Mutating an antibody against a Rib/alpha-like domain

The antibody covers a patch of beta strands and adjoining loops on a Rib/alpha-like domain-containing protein from Lactobacillales. Prolines and valines lie along these strands, among threonines and charged side chains.

Target sequence: DTYTGTQTEPGKNPSDPTSVTVPKTQADDFTPKGQDVPAKVGGTPKAEDGISNKGDLPSGTTYEWKDEPDTTTPGDKPATVVVTYPDGSKDEVPVTVKVTEPAKEDSVPP

Starting antibody Fv: VH: QVQLVQSGAEVKKPGSSVKVSCKASGGLFPKALISWVRQAPGQGLEWMGGIVTKHDFTNYAQKFQGRVTITADESTSTAYMELSSLRSEDTAVYYCARGPEPYGAGSNGLDVWGQGTLVTVSS VL: AIRMTQSPSSVSASVGDRVTITCRASQGVSNYFAWYQQKPGRAPKLLISTGSSLGSGVPSRFSGGGSGRGFTLTISSLQLEDFATYYCQQQYYWPWTFGQGTKVEIK

Structure prediction before any mutation:
Amino acid sequence: DTYTGTQTEPGKNPSDPTSVTVPKTQADDFTPKGQDVPAKVGGTPKAEDGISNKGDLPSGTTYEWKDEPDTTTPGDKPATVVVTYPDGSKDEVPVTVKVTEPAKEDSVPP
Amino acid sequence: QVQLVQSGAEVKKPGSSVKVSCKASGGLFPKALISWVRQAPGQGLEWMGGIVTKHDFTNYAQKFQGRVTITADESTSTAYMELSSLRSEDTAVYYCARGPEPYGAGSNGLDVWGQGTLVTVSS
Amino acid sequence: AIRMTQSPSSVSASVGDRVTITCRASQGVSNYFAWYQQKPGRAPKLLISTGSSLGSGVPSRFSGGGSGRGFTLTISSLQLEDFATYYCQQQYYWPWTFGQGTKVEIK
């Protein structure tokens, strides 16, 4: 839904304890939460898998990595999901991409 | 502008716990990474873990996993680090430090530091 | 964890000298590194941030270079206030790790 009004009357004193500033953007209104993203060496993990509460976000929200995670080496990699709302506003959500190697028994013959 | 003020020095016995506070007095920090870094006497800097409270993000260095808990209270702009099962080698100055808001915006350097809290662990 | 190895461990230099400190990572960390200055009894101060950007209020005689595994901090004309210990830090892997430090002593 388009959100175009204010909930306060024109000229209302901001110090009024019942006055609430209406959010201007969807990024101001929603709070995405991060979660760990597993990946295998060489994998291409999806940014959307880093957001644990996608169901709370508006329809049409998109997800992309700020910088593509480096999955060429194992380890815990800092990463950031850019959450873009239908109104064009954005949140940047920290996550950890946990890169692991495939199981050793399968990859190293005796 | 933004200042990080830590709780005072503590003397602890082995096996006990310590909880150090870090209050941000000059601005909002819910989207910043708040890190805890310690420095044993005569030694270098060691990152222990960090928190970004807005997005439910924490990460702990494996060395401290299971002994360290980092939390924050956004309403008071205060972060906490609790270290349990203390040993003599945990004697150190513990710093809180903050990077830019929002975390991940291309620069992650810790540009605001608390004054440090000396924790001494002795029998 | 990623090891960050600084060299030299210490350096003695005169006011006006050019001082270069190097830092080598055990694995590539792209441009996700920082340099800090620490004077005795004080908290560290950020000098160089990610991508070799100068921190706020840092004199232009400080510069950072390198990427991948090898990084430098250069002080183009050493001043008396630059007596300190310098630490590199990588920010590409968790946990973030620091180098062991380089003490700069003024002759």

Numbering runs sequentially along each chain. Antibody residues are labelled heavy or light, and all others belong to the target. Every structure and outcome here comes from computation, with nothing measured in the laboratory.

At the outset, the heavy chain gathers around target Pro94, while light CDR3 reaches from Asp70 to Pro78. Each mutant is made from the template, meaning the best design so far, and is compared with it.

The first mutant changes light Tyr32 to Arg, light Tyr92 to Lys, light Tyr93 to Thr and light Trp94 to Asn. Predicted binding is far weaker. In the template, light Trp94 rests against Asp76, Pro78 and Thr96, and the two tyrosines before it hydrogen-bond to Asp70 and Thr73. The mutant cannot be placed reliably, so lost aromatic contact is only a possible cause.

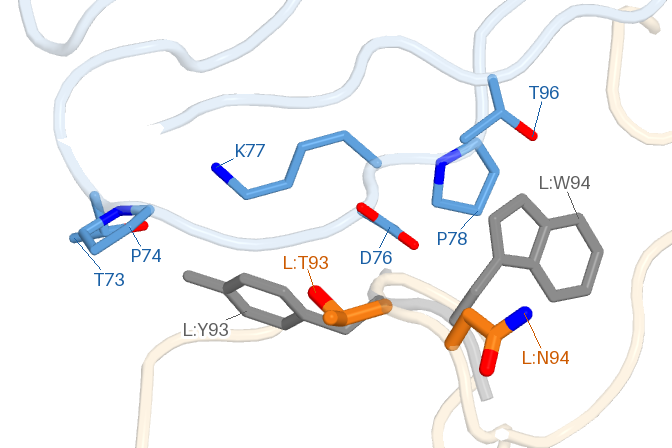
Light Trp94 to Asn and light Tyr93 to Thr, with old side chains gray, new ones orange, and target residues including Thr73, Asp76 and Pro78 blue. These views use one predicted model apiece and draw its polar contacts as dashes; only those that persist from model to model count as bonds in the text.

Changing heavy His55 to Arg, heavy Phe57 to Tyr, heavy Gly106 to Ala and light Tyr92 to His is predicted to impair binding. Heavy His55 fits against Pro32, Val93 and Pro94, where a long, charged arginine may sit poorly. The new contacts are uncertain, however, and no single mutation can be blamed.

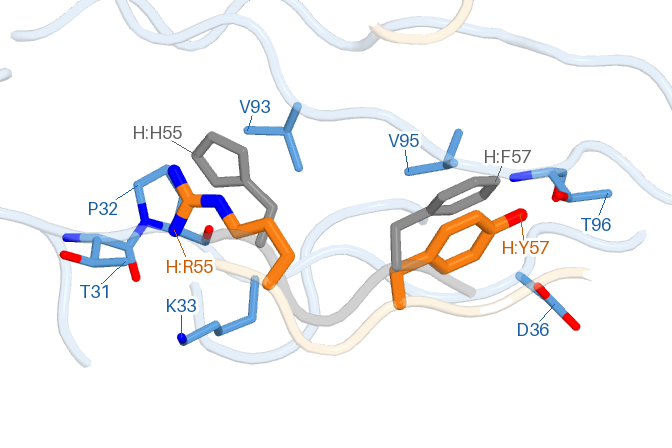
Heavy His55 to Arg and heavy Phe57 to Tyr, with target Pro32, Val93 and Val95.

Heavy Ala105 to Pro is predicted to improve binding, and this mutant becomes the template. The alanine only grazes Lys66, whereas the proline lies against Pro78 and Ala79. This nonpolar contact, perhaps with a stiffer heavy CDR3, seems to outweigh a lost hydrogen bond between the heavy Gly104 backbone and Lys66.

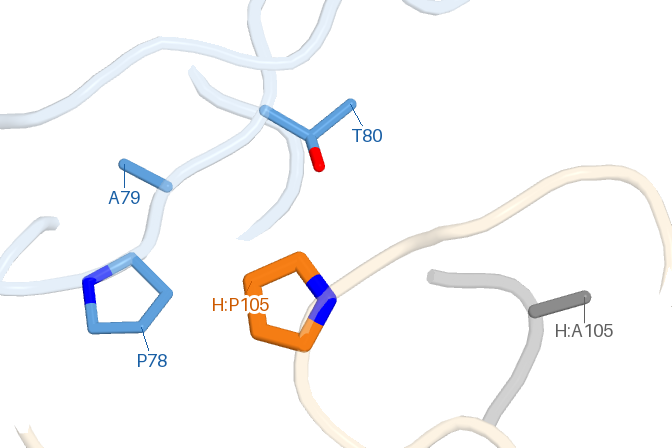
Heavy Ala105 to Pro, with target Pro78, Ala79 and Thr80.

With heavy Val52 to Lys, heavy His55 to Gln, heavy Tyr103 to Arg and light Tyr92 to Arg, predicted affinity is much lower. All three original heavy residues touch Pro94. No dependable structure emerges, but surrounding a nonpolar ring with charged and polar groups is plausibly costly.

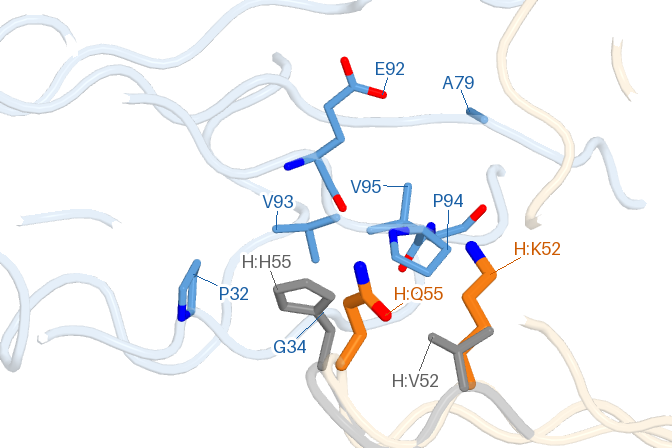
Heavy His55 to Gln and heavy Val52 to Lys, with target Pro32, Val93 and Pro94.

A mutant combining heavy Asp56 to Tyr, light Gln91 to Trp and light Tyr93 to His is predicted to bind far more weakly. It gives up the heavy Asp56 salt bridge to Lys33, replaces a hydrogen-bond partner of Thr73 and adds bulk near Pro78. Any of these could matter, and its position on the target is unresolved.

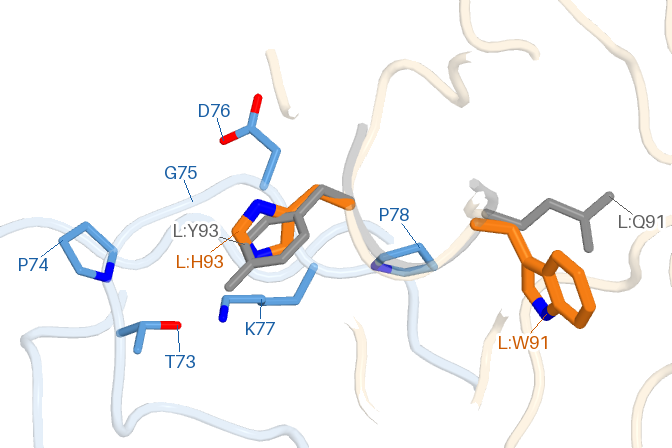
Light Tyr93 to His and light Gln91 to Trp, with target Thr73, Lys77 and Pro78.

Pairing heavy Phe57 to Ile with heavy Gly104 to Asn makes predicted binding much weaker. The phenylalanine covers Pro94 and Val95, and the glycine just reaches Thr80. A branched side chain may substitute poorly for the flat ring, though there is no trustworthy model to confirm this.

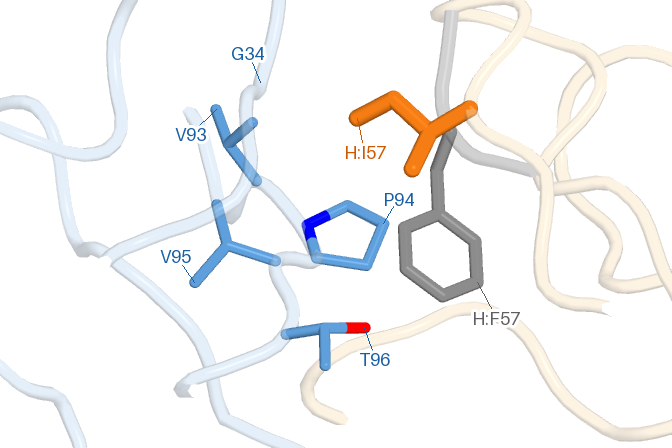
Heavy Phe57 to Ile, with target Pro94, Val95 and Thr96.

Heavy Phe57 to Ile, this time with light Tyr92 to Arg, is predicted to impair binding severely. Light Tyr92 both touches and hydrogen-bonds to Asp70, and whether arginine could pair with that acid is unclear from the model. Suspicion falls on the isoleucine shared with the previous mutant, although it is not tested alone.

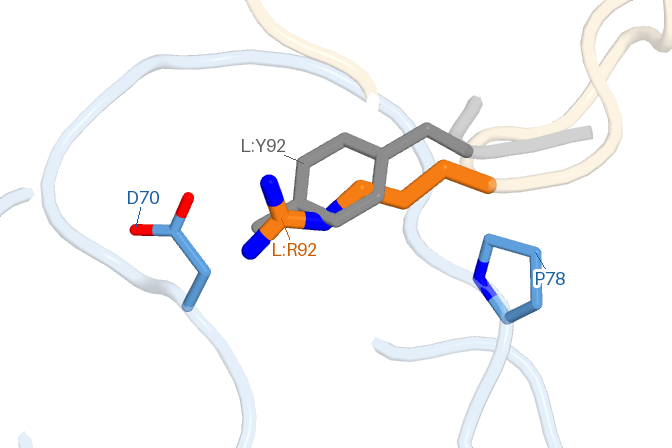
Light Tyr92 to Arg, with target Asp70 and Pro78.

The next mutant carries heavy Pro30 to Ser, light Tyr92 to Asn and light Tyr93 to Asp. It is predicted to bind more tightly and becomes the template. Light Asn92 keeps the hydrogen bond to Asp70 with a smaller side chain, while light Asp93 trades the bond to Thr73 for a salt bridge with Lys77. Light Gln27 now bonds to Thr73 and the Pro74 backbone, although heavy His55 and heavy Asp56 lose some packing. Heavy position 30 has no lasting contact either way, so the light chain's new polar pairings are the likelier explanation.

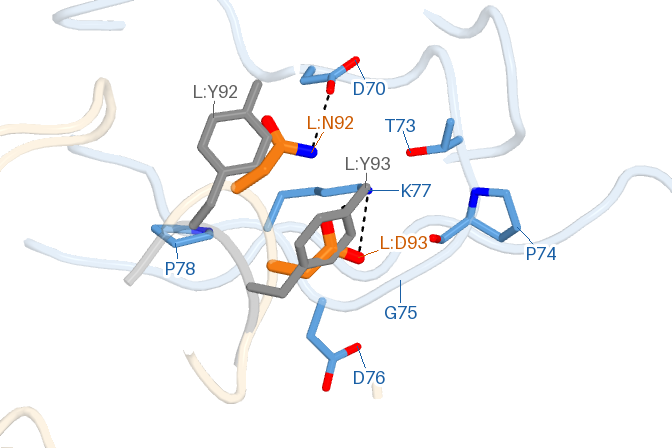
Light Tyr93 to Asp and light Tyr92 to Asn, with target Asp70, Thr73 and Lys77.

After heavy Phe57 to Tyr, heavy Tyr103 to Gly, heavy Gly106 to Asp and heavy Ser107 to Gly, predicted affinity is far lower. Both original aromatic residues touch Pro94, while the other two positions make no stable contact. Heavy CDR3 may change shape, but without a reliable complex the contacts cannot explain the result.

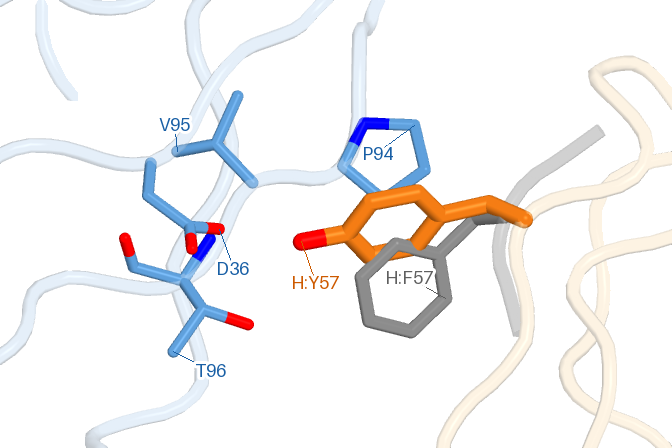
Heavy Phe57 to Tyr, with target Asp36, Pro94, Val95 and Thr96.

Heavy Phe57 to Tyr and heavy Tyr103 to Gly are then combined with heavy Thr53 to Ser and light Ser30 to Asn. Predicted binding is stronger, and all four enter the template. Heavy Tyr57 still covers Pro94 and Val95 and adds a hydrogen bond to Thr96. Heavy Gly103 gives up contact with Pro94 but bonds to Thr80 through its backbone. Light Asn30 gains a hydrogen bond to Asp70, light Gln27 loses its bond to Pro74, and heavy position 53 stays out of steady contact. Two of these mutations also occur in the previous mutant, so a group's outcome is no verdict on each member.

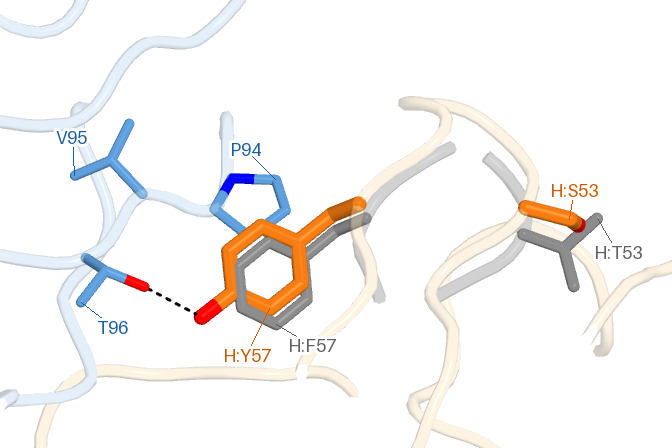
Heavy Phe57 to Tyr and heavy Thr53 to Ser, with target Pro94, Val95 and Thr96.

Heavy Glu101 to Ile together with heavy Gly104 to Ser gives higher predicted affinity, and both are kept. The glutamate sits close to Glu92, so its removal probably relieves repulsion, and the isoleucine settles against Glu92 and Pro94. Where the glycine only skims Pro78 to Thr80, the serine hydrogen-bonds to Lys66. Nearby, heavy Pro102 gains contact with Pro78 and heavy Pro105 with Asp67. The two mutations' contributions cannot be separated.

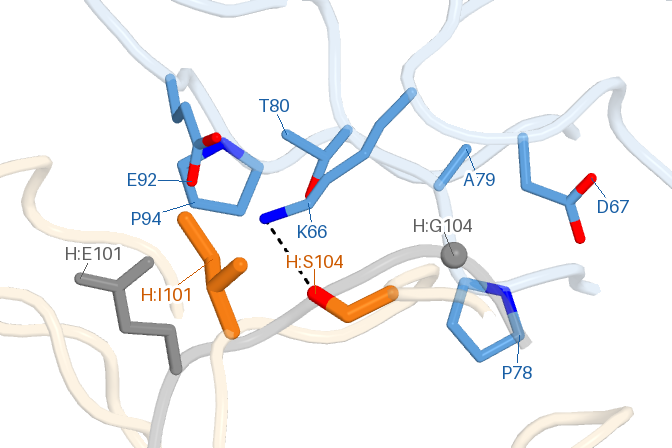
Heavy Glu101 to Ile and heavy Gly104 to Ser, with target Lys66, Glu92 and Pro94.

The mutant with heavy Tyr57 to Phe and heavy Gly99 to Asn is predicted to bind more weakly. Removing the hydroxyl removes the bond to Thr96, and heavy Ile101 and heavy Pro102 lose their packing even as heavy His55 gains contacts. Heavy position 99 has no steady contact before or after, but the asparagine might disturb the loop.

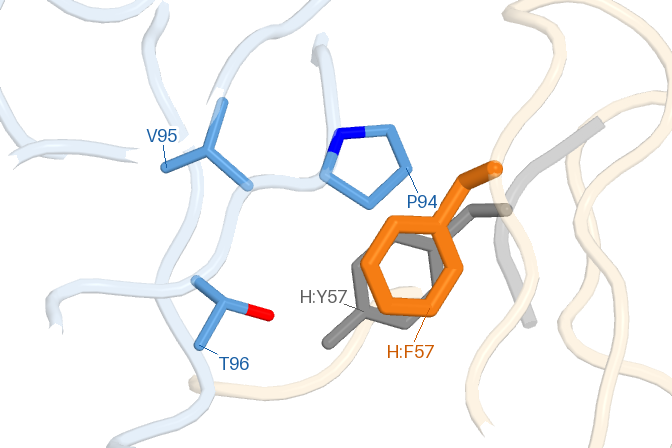
Heavy Tyr57 to Phe, with target Pro94, Val95 and Thr96.

Light Gln27 to His leaves predicted affinity about the same, so the template stands. The glutamine hydrogen-bonds to Thr73, which the histidine merely brushes, suggesting that this bond contributes little.

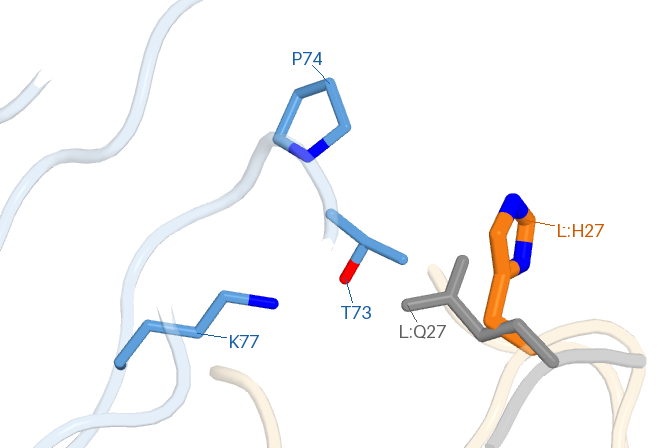
Light Gln27 to His, with target Thr73, Pro74 and Lys77.

Heavy Ile101 to Leu makes little difference to predicted binding and is not kept. Both side chains lie against Glu92 and Pro94, so the site appears indifferent to where they branch.

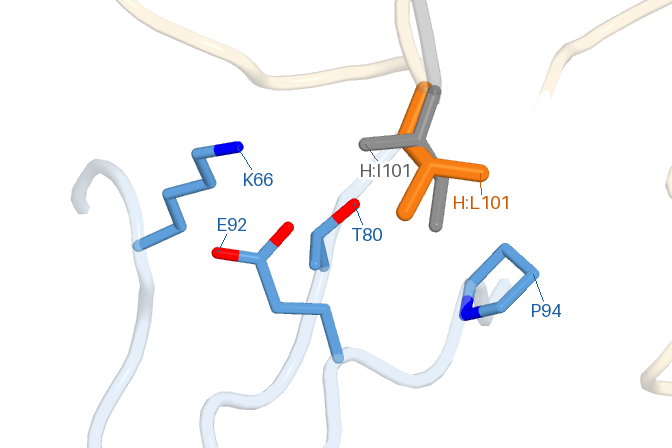
Heavy Ile101 to Leu, with target Glu92 and Pro94.

With heavy His55 to Phe, predicted binding is essentially unchanged, and the histidine stays. Phenylalanine retains contact with Val93 and Pro94 and also touches Pro32, Asp91 and Glu92, but lacks the histidine's hydrogen bond to the Glu92 backbone. Broader packing may offset that loss.

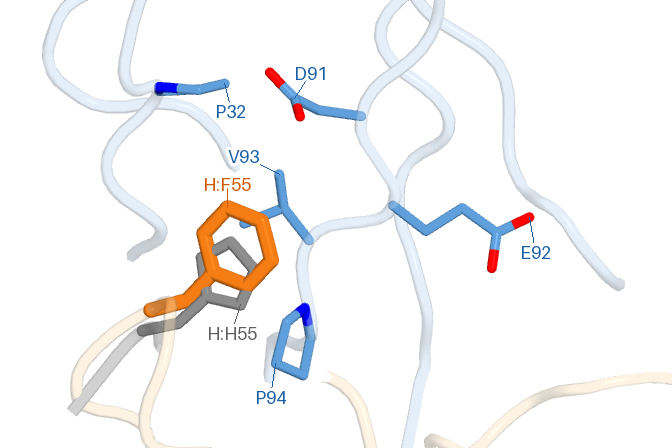
Heavy His55 to Phe, with target Pro32, Asp91, Glu92, Val93 and Pro94.

The best design overall is the template completed by heavy Glu101 to Ile and heavy Gly104 to Ser. Its interface is modelled with confidence, and it is predicted to bind far more tightly than the starting antibody.

Final sequence: VH: QVQLVQSGAEVKKPGSSVKVSCKASGGLFSKALISWVRQAPGQGLEWMGGIVSKHDYTNYAQKFQGRVTITADESTSTAYMELSSLRSEDTAVYYCARGPIPGSPGSNGLDVWGQGTLVTVSS VL: AIRMTQSPSSVSASVGDRVTITCRASQGVNNYFAWYQQKPGRAPKLLISTGSSLGSGVPSRFSGGGSGRGFTLTISSLQLEDFATYYCQQQNDWPWTFGQGTKVEIK

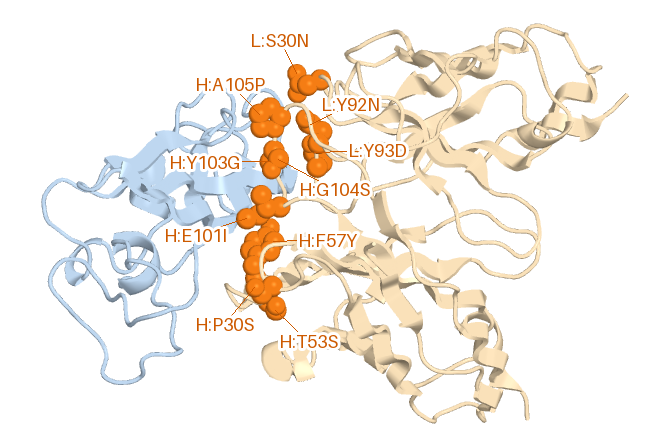
The final complex, with the target pale blue, the antibody pale orange and side chains that differ from the start as orange spheres.

The predictions favor nonpolar cover around Pro94, supplied by heavy Val52, histidine or phenylalanine at heavy 55, isoleucine or leucine at heavy 101, and heavy Tyr57, which also bonds to Thr96. Light Trp94 and heavy Pro102 cover Pro78, and heavy Pro105 ends up against Lys66 and Asp67. For the target's charged residues they favor short polar partners: heavy Ser104 for Lys66, light Asn30 and light Asn92 for Asp70, and light Asp93 for Lys77.

What to avoid is less certain, because it rests on grouped mutations. The predictions lean against an acid facing Glu92, positive charges around Pro94 or at light 92, and the loss of the aromatic ring at heavy 57 or light 94.